Mutating an antibody against a helix-hairpin-helix protein

The target was a helix-hairpin-helix domain-containing protein from Bacillota, possibly one domain of a larger protein. Its site was a mostly helical surface with adjoining loops, and the binder was an antibody Fv. The structures and all effects on binding below are a model's presumably reasonable guesses, not measurements.

Target sequence: MTPPDESGPAAGAQGEPAEETAPPAPGDQAVEEEAASFRLDPNTASYEELQTLPGIGPVLAARIIEYRETMGKFRTIDDLLAVKGIGEKTLAKIRPYLVIKE

Starting design: VH: QVQLLQSGAELVRPGASVTLSCKASGYDFTFHATHWVKQTPVRGLDWIGAFQVIEDITASNQKVKGRAILTADKSSSTAYMELRSLTSEDSAVYYCTRQNFNGLLDVWGTGTTVTVSS VL: DVLMTQTPLSLPVSLGGQASISCRSSQSLVDSNGETKLEWYLQKPGQSPKLLIYKVSNRFSGVPDRFSGSGSGTDFTLKISRVETEDLGVYYCFQRLDGRRTFGGGTKLEIK

A model of the two together, with the target as the first chain:
């Protein structure tokens, strides 16, 4: 589940659906672009956002945060292997949803 | 309520060791690193290091590497710092403090005064 | 090591007056995500330190809006408008860029 980024949401009533549809999405291109737009940076993602990743529960989310905030930022996605309980199998599952800026 | 309660004052001789304790309550101790900070009148606040139970990892200031041993007992929710080979420069107030999930030191202990008498 | 230099060491102020405390780092505190890892702490007499400001200018929960932080890169300022007796104590800037952690030397805010 991708964390919401509604800073200042006025989640009011949903009485008026926007029947005006979004433009037709290209097949595989649209899927890739949506995955990229939902990518999380493990250096900044919240405790709740990290738990939207497959196989990442409360324990692993806390471990990711505690590692990065104590030891310093992850430099590559592969650096997540330093986190207890994140092995190659888990990393492969979560990699499509991650980005590290730089 | 979230609290860190520290052990009482210590008077120790040069060359000895001392172990300071920091008991956490009101939160899941295992999910949050505990940091230690030294305070003296001359230098003010000085970060010593951190220990995190959930990763079993220690980070420390290079100046105290090897002399400050950070541990924890999760069954009692207590963090410990052992300072070895004490000198008069180790006379200080030592604080423990909790790291929250944003990396901020948002709760501080009561402080423990260590006096190294030469 | 990142050095943090605070000025002044002691800052006498009248109640109701304004205070301005400077903090300078020996290198930029901006990380690769564009966040500036600069915080301010207050230690009131006889108390433990408490977090006031994070990311240069964000007030921590419960901190009055009389406190404001500003600055960028290496040069930072904490301003206190309408100083009250509860504001007295020692103020420390603090950096935590990339897992390194350094406090400034402190600034004692006191009544003239």
């Amino acid at each position: 589940m991708t964390p919401p980024d509604e800073s200042g949401p006025a989640a009011g009533a949903q009485g008026e659906p926007a029947e005006e549809t979004a433009p037709p999405a290209p097949g595989d291109q649209a899927v890739e672009e949506e995955a990229a737009s939902f990518r999380l940076d493990p250096n900044t993602a919240s405790y709740e956002e990290l738990q939207t990743l497959p196989g990442i529960g409360p324990v692993l989310a806390a471990r990711i945060i505690e590692y990065r905030e104590t030891m310093g930022k992850f430099r590559t996605i592969d650096d997540l292997l330093a986190v207890k309980g994140i092995g190659e199998k888990t990393l492969a599952k979560i990699r499509p949803y991650l980005v590290i800026k730089e | 309520q979230v609290q860190l309660l520290q052990s009482g004052a210590e008077l120790v001789r040069p060359g000895a060791s001392v172990t300071l304790s920091c008991k956490a309550s009101g939160y899941d101790f295992t999910f949050h690193a505990t940091h230690w900070v030294k305070q003296t009148p001359v230098r003010g606040l000085d970060w010593i290091g951190a220990f995190q139970v959930i990763e079993d990892i220690t980070a420390s200031n290079q100046k105290v590497k090897g002399r400050a041993i950070l541990t924890a007992d999760k069954s009692s929710s207590t963090a410990y710092m052992e300072l070895r080979s004490l000198t008069s420069e180790d006379s200080a107030v030592y604080y423990c403090t909790r790291q929250n999930f944003n990396g901020l030191l948002d709760v501080w202990g009561t402080g423990t005064t260590v006096t190294v008498s030469s | 090591d990142v050095l943090m230099t605070q000025t002044p060491l002691s800052l006498p102020v009248s109640l109701g007056g304004q205070a301005s405390i400077s903090c300078r780092s020996s290198q930029s505190l901006v990380d690769s995500n564009g966040e500036t890892k600069l915080e301010w702490y207050l230690q009131k007499p006889g108390q433990s330190p408490k977090l006031l400001i994070y990311k240069v200018s964000n007030r921590f929960s419960g901190v009055p809006d009389r406190f404001s932080g500003s600055g960028s890169g290496t040069d930072f300022t904490l301003k206190i408008s309408r100083v009250e007796t509860e504001d007295l104590g020692v103020y420390y800037c603090f950096q935590r860029l990339d897992g390194r952690r350094t406090f400034g030397g402190g600034t004692k805010l006191e009544i003239k």

The prefixes H: and L: mark the antibody's heavy and light chains, and residues without a prefix belong to the target. Numbering is sequential along each chain and follows no antibody scheme.

At the start, the heavy-chain loops lay along the helical stretch from Pro58 to Met71, while the light chain met Glu69, Thr70 and the loop residue Lys73. Each step mutated the best design so far and was compared with it.

The first step was H:E55D/H:N100Q/H:N102T. In CDR-H2, H:Glu55 had rested against Arg63, Val83 and Lys84 and hydrogen-bonded to the Lys84 backbone, while the CDR-H3 asparagines only grazed Glu66 and Glu69. Predicted binding was weaker, so the starting design stayed. H:Asp55 kept the hydrogen bond but lost the packing, perhaps because it is one carbon shorter. The binder also shifted, gaining a salt bridge from L:Lys37 to Glu69 but losing contacts with Pro58, Val59 and the Glu66 backbone.

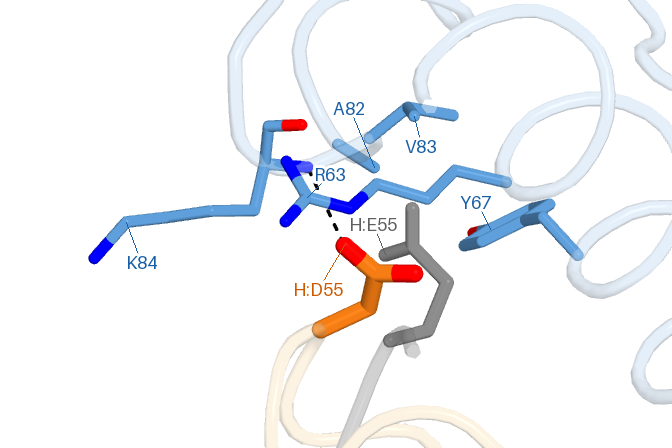
H:E55D near Arg63, Val83 and Lys84, with the old side chain gray, the new one orange and target residues blue. Dashes in these pictures mark polar contacts in a single prediction; the text follows the consensus of the predictions, so the two can differ.

Next came H:A59H/H:F101I/L:R101N. H:Ala59 had lightly touched Thr70 and Met71, H:Phe101 had packed against Tyr47, Ala62 and Ile65, and L:Arg101 in CDR-L3 had hydrogen-bonded to the backbone of Glu69 and Thr70. The modelled interaction got far weaker, with no reliable placement of the binder. Isoleucine may have covered less of the hydrophobic patch, and asparagine may have fallen short of the backbone.

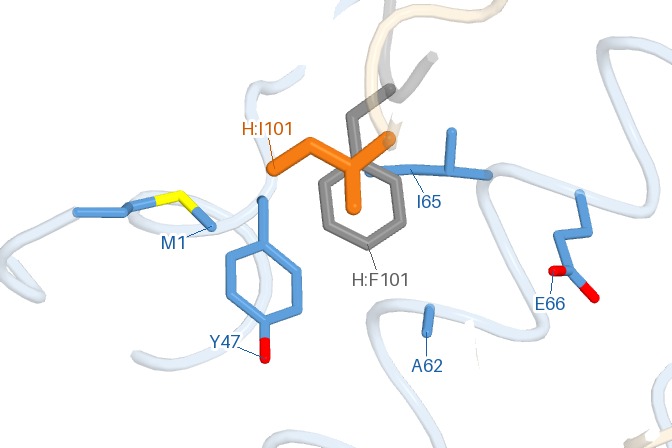
H:F101I beside Tyr47, Ala62 and Ile65.

Step three tried H:F31Y/H:G103K/L:R101Y. H:Phe31 in CDR-H1 had lain on Pro58, Val59 and Ala62, H:Gly103 had brushed Glu69, and L:Arg101 had made its backbone bonds. This variant was far inferior by the score and could not be positioned with confidence. Tyrosine cannot reproduce arginine's spread of hydrogen-bond donors, though crowding from the new lysine was also possible.

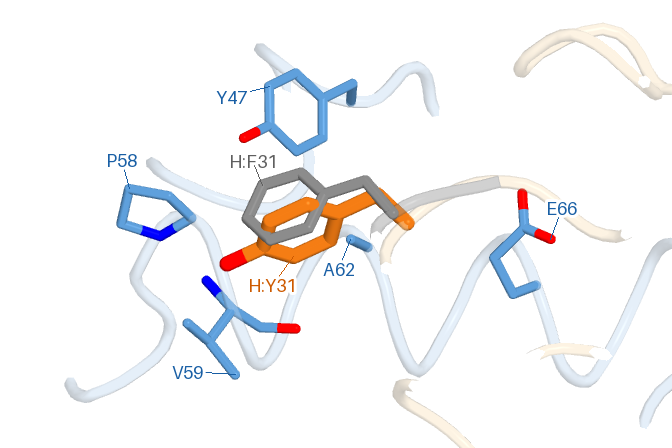
H:F31Y near Pro58, Val59 and Ala62.

In H:F31W/H:I57L/L:S32A, the mutations replaced that same CDR-H1 ring, a CDR-H2 isoleucine resting on Tyr67 and Met71, and a CDR-L1 serine hydrogen-bonded to Lys73. The design was predicted to bind much more weakly, and its pose was uncertain. Alanine has no hydroxyl to offer Lys73, and the other replacements may have fitted poorly despite remaining hydrophobic.

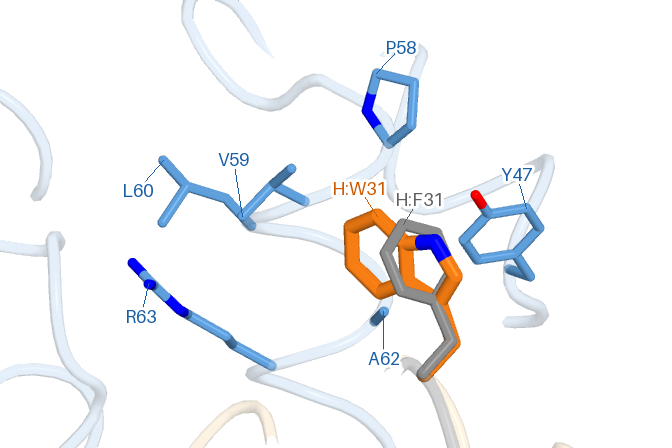
H:F31W with Tyr47, Pro58, Val59 and Ala62.

The fifth step, H:F31M/H:E55V/H:Q99N, changed H:Phe31 and H:Glu55 again, along with H:Gln99, which had hydrogen-bonded to Glu66 and Thr70 and leaned on Glu69. Predicted binding was far weaker, without a dependable pose. Valine cannot make side-chain hydrogen bonds and asparagine has less reach than glutamine, so polar contacts may have suffered in both loops.

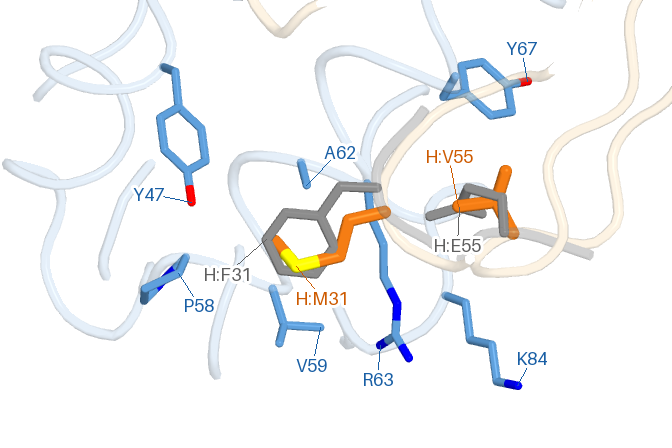
H:F31M and H:E55V near Val59, Ala62, Arg63 and Lys84.

Step six made H:I54L/H:F101W/L:S32K in the starting design. H:Ile54 had packed on Val59, Arg63 and Glu66, with a backbone hydrogen bond to Arg63. H:Phe101 had covered the Tyr47 patch, and L:Ser32 had bonded to Lys73. The modelled interaction got stronger, and this became the best design so far.

H:Leu54 kept the backbone bond and packed on Ala62 and Arg63, while H:Trp101 held the patch and added a hydrogen bond to Glu66. L:Lys32 lay along Lys73 and bonded to the backbone of Phe74 and Arg75, and L:Glu35 gained a salt bridge to Lys73. This firmer hold on the loop may have outweighed the losses: H:Phe31 left Pro58 and Val59, and H:Gln99 lost its bond to Glu66.

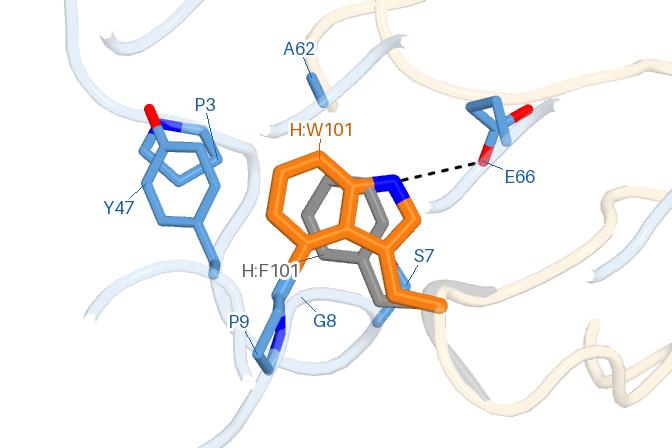
H:F101W beside Tyr47, Ala62 and Glu66.

On this new background came H:F31V/H:L54V/L:R101S. H:Phe31 had been touching Met1 and Ala62, H:Leu54 had sat on Ala62 and Arg63, and L:Arg101 had gripped Glu69 and Thr70. By the score the result was far inferior, and no trustworthy pose emerged. Every replacement was smaller, which plausibly left gaps along the helix.

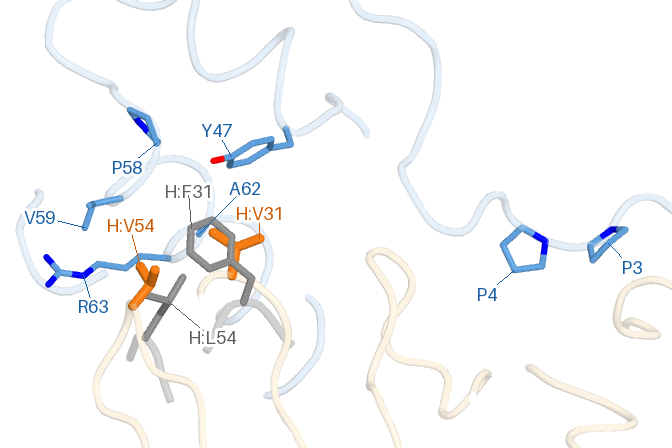
H:F31V and H:L54V near Val59, Ala62 and Arg63.

Step eight, H:H32Y/H:N100E/H:N102V, altered residues with only glancing contacts: H:His32 with Glu66, H:Asn100 with Ser7 and Glu66, and H:Asn102 with Glu69. Predicted binding became much weaker, and the placement was unreliable. The old contacts did not explain so large a loss, although a new negative charge near Glu66 or a change in loop shape might.

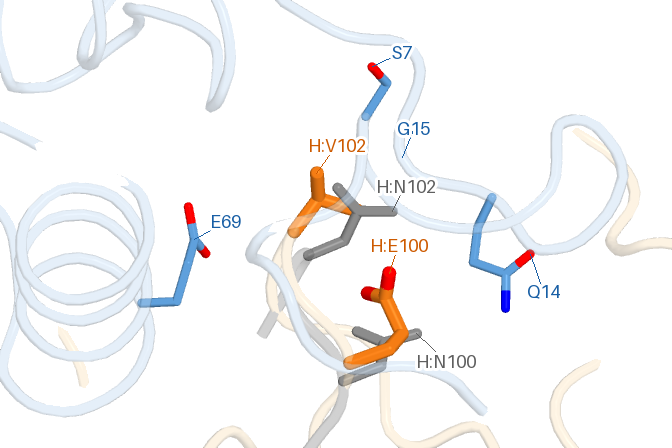
H:N102V and H:N100E with Ser7, Gln14 and Glu69.

Then came H:A50K/H:L54E/H:W101Y. H:Ala50 had just reached Thr70, H:Leu54 had packed on Ala62 and Arg63, and H:Trp101 had covered the Tyr47 patch and bonded to Glu66. The modelled interaction got far weaker, leaving the pose in doubt. Burying charges where small or hydrophobic side chains had been was probably costly, so tyrosine could not be judged separately.

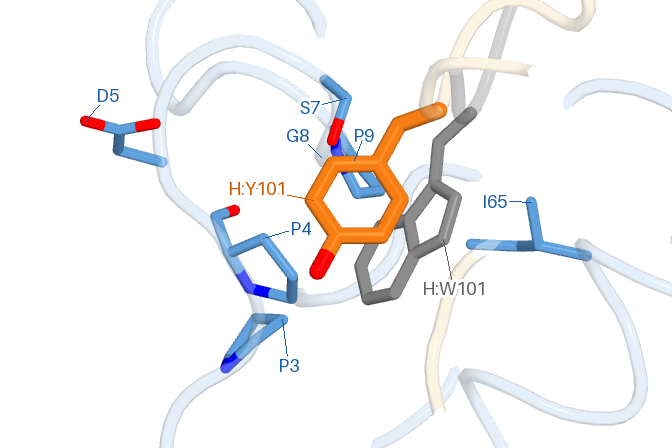
H:W101Y near Pro3, Ser7, Pro9 and Ile65.

Step ten was H:F31N/H:D106E/H:V107A. H:Phe31 had contacted Met1 and Ala62, H:Asp106 had skimmed Ser7, and H:Val107 had no lasting contact. The variant was predicted to bind more weakly and was set aside. H:Asn31 only grazed Ala62 and Glu66, neither new CDR-H3 residue engaged the target, and H:Gln99 regained its bond to Glu66. Lost packing may explain the decline, but a pose survived, so the ring was not indispensable on this background.

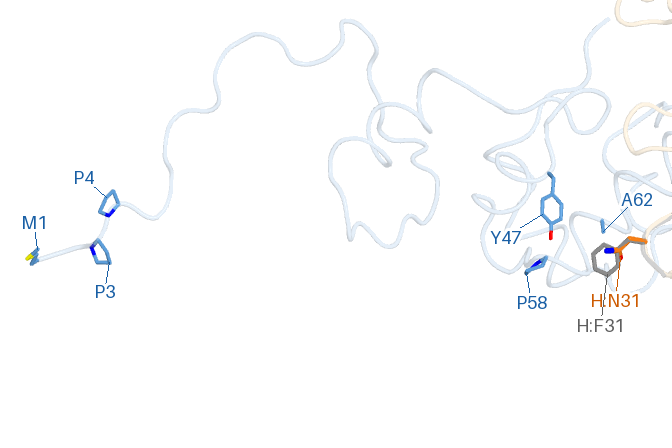
H:F31N near Met1, Pro58 and Ala62.

The following step tested H:E55W/H:W101T/L:D98I. H:Glu55 had met Arg63, Val83 and the Lys84 backbone, H:Trp101 had spanned Tyr47, Ala62 and Ile65, and L:Asp98 had brushed Met71 and Gly72. Much weaker binding was predicted, with no settled pose. Threonine was probably too small for the patch, and tryptophan removed an acid from a basic neighbourhood.

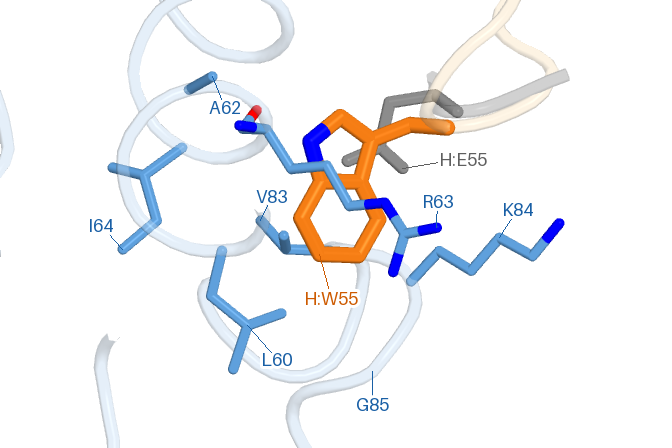
H:E55W among Arg63, Val83 and Lys84.

Step twelve applied H:Q52L/H:L54I/H:W101F to the step-six design. H:Gln52 in CDR-H2 had packed against Glu66 and Thr70, bonding to Thr70 and the Glu66 backbone. H:Leu54 had rested on Ala62 and Arg63, and H:Trp101 on the Tyr47 patch with its bond to Glu66. The variant was superior by the score and became the best design so far.

H:Leu52 kept the packing without the hydrogen bonds, suggesting that the carbon atoms of Glu66 and Thr70 suited a nonpolar partner. The other mutations restored starting residues. H:Ile54 spread across Val59, Ala62, Arg63 and Glu66, and H:Phe101 held the patch. H:Phe31 returned to Pro58 and Val59, and H:Gln99 again bonded to Glu66. Better combined packing was the likely reason, though no single mutation could be credited.

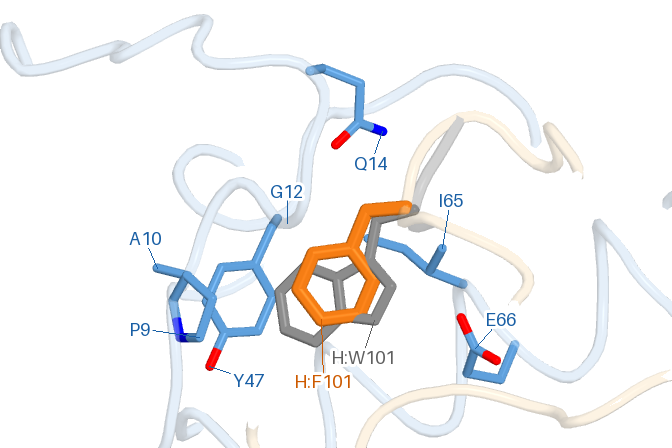
H:W101F beside Tyr47, Ile65 and Glu66.

From there, H:I54L/H:E55A/H:G103N changed that broadly packed isoleucine, the glutamate by Arg63 and Lys84, and the glycine skirting Glu69. Predicted binding was far weaker, and the model could not place the binder reliably. Leucine had been tolerated in step six, so suspicion fell more on the lost glutamate or on crowding at the glycine.

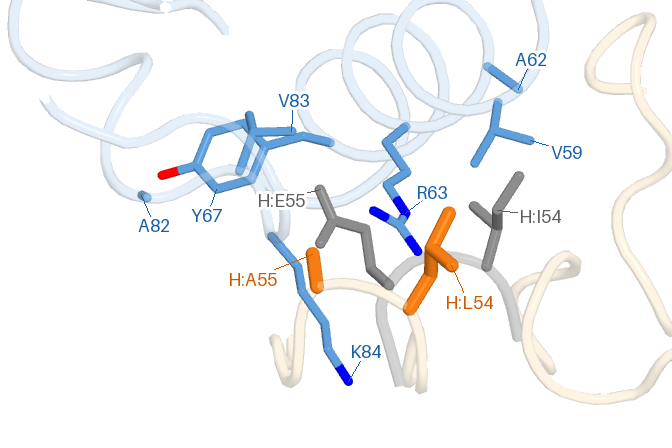
H:I54L and H:E55A near Val59, Arg63 and Lys84.

Step fourteen was H:F31L/H:Q99E/L:K32S. H:Phe31 had covered Tyr47, Pro58, Val59 and Ala62, and H:Gln99 had bonded to Glu66 and Thr70. L:Lys32 had lain against Lys73 and Glu102 and bonded to the Phe74 backbone. The design proved far inferior by the score, with a doubtful pose. A glutamate beside Glu66 and Glu69 would be expected to repel both, in addition to any cost of losing the ring and lysine.

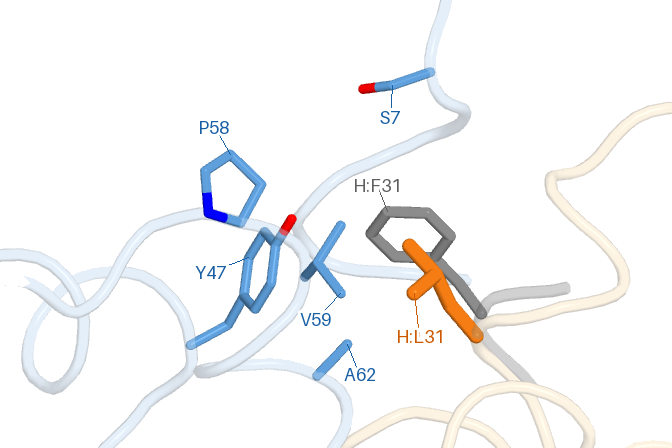
H:F31L with Tyr47, Pro58, Val59 and Ala62.

With H:A50P/H:I54P/L:R101W, the step replaced the alanine near Thr70, the isoleucine whose backbone bonded to Arg63, and the arginine holding the backbone of Glu69 and Thr70. The modelled interaction got much weaker and yielded no credible pose. Proline lacks a backbone NH and restricts the chain, so the pair may have distorted CDR-H2.

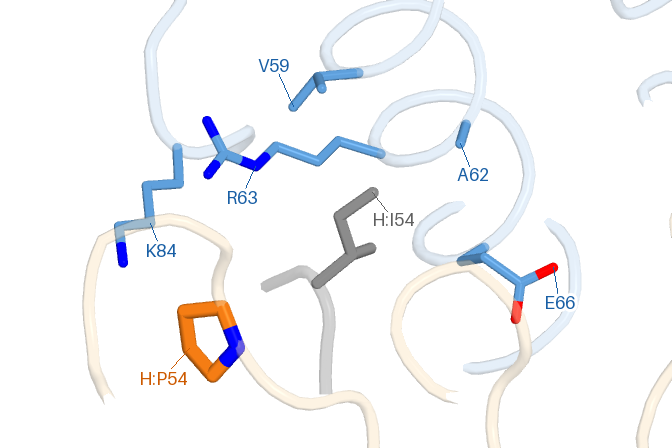
H:I54P near Val59, Arg63 and Glu66.

Step sixteen, H:F31L/H:Q99E/L:R100P, revisited the ring on Pro58 and Val59 and the glutamine bonded to Glu66 and Thr70. L:Arg100 had no persistent target contact. Again the design was predicted to bind far more weakly, without a clear pose. L:Lys32 was retained this time, which pointed toward the heavy-chain pair shared with step fourteen, although proline could have disturbed CDR-L3.

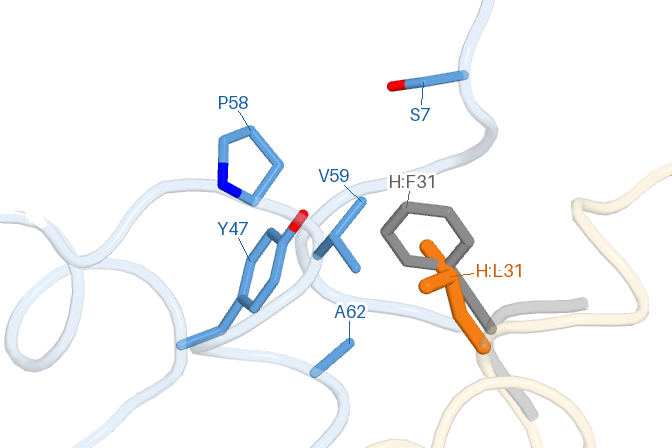
H:F31L near Ser7, Tyr47, Pro58 and Val59.

Step seventeen made H:N100G/H:N102L/L:K32S. The asparagines had brushed Glu66 and Glu69, and L:Lys32 had held the Lys73 loop. Predicted binding was far weaker. L:Ser32 bonded only to Lys73, H:Gly100 made no steady contact, and H:Leu102 grazed Glu69. The binder shifted: H:Leu52 gained Tyr67 and Met71, while H:Ile54 gained Lys84 but lost Val59, Ala62 and its bond to Arg63. A looser light-chain hold or a more flexible CDR-H3 could have allowed the slip.

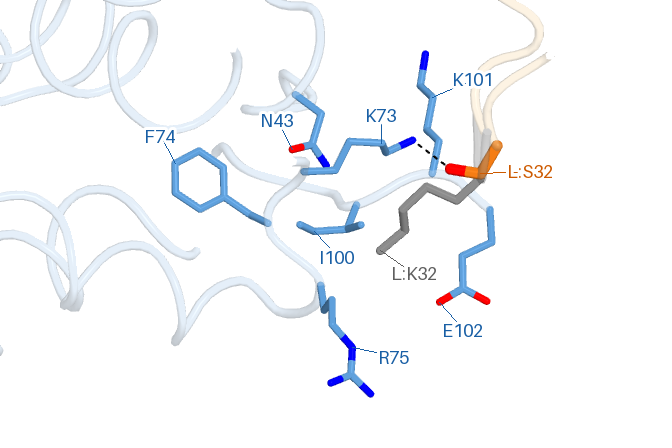
L:K32S beside Lys73, Phe74 and Glu102.

The best design overall was the one from step twelve. It differed from the start only by H:Q52L/L:S32K, yet was predicted to bind far more tightly, with a confidently modelled interface.

Final design: VH: QVQLLQSGAELVRPGASVTLSCKASGYDFTFHATHWVKQTPVRGLDWIGAFLVIEDITASNQKVKGRAILTADKSSSTAYMELRSLTSEDSAVYYCTRQNFNGLLDVWGTGTTVTVSS VL: DVLMTQTPLSLPVSLGGQASISCRSSQSLVDKNGETKLEWYLQKPGQSPKLLIYKVSNRFSGVPDRFSGSGSGTDFTLKISRVETEDLGVYYCFQRLDGRRTFGGGTKLEIK

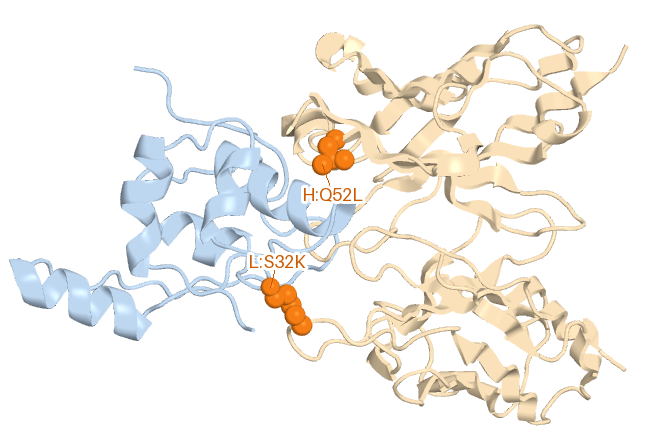
The whole final complex, with the target pale blue, the binder pale orange and side chains that differ from the start as orange spheres.

For this target, the predictions favored hydrophobic cover along the helical face: phenylalanines at H:31 and H:101 over Tyr47, Pro58, Val59, Ala62 and Ile65, isoleucines at H:54 and H:57, and leucine at H:52 against Glu66 and Thr70. Tryptophan at H:101 and leucine at H:54 were tolerated together. Around that core they favored polar side chains with reach: H:Glu55 toward Arg63 and Lys84, neutral H:Gln99 at Glu66 and Thr70, L:Arg96 in a salt bridge with Glu69, and L:Arg101 on the neighbouring backbone. At the Lys73 loop, they favored L:Asp31 and L:Asn33 for the lysine itself and L:Lys32 for the Phe74 backbone.

The predictions argued against shortening these side chains, adding acids near Glu66 and Glu69, putting proline in CDR-H2, or treating the lightly contacting CDR-H3 residues as free to change. Because mutations always came in groups, these preferences remain inferences about each position.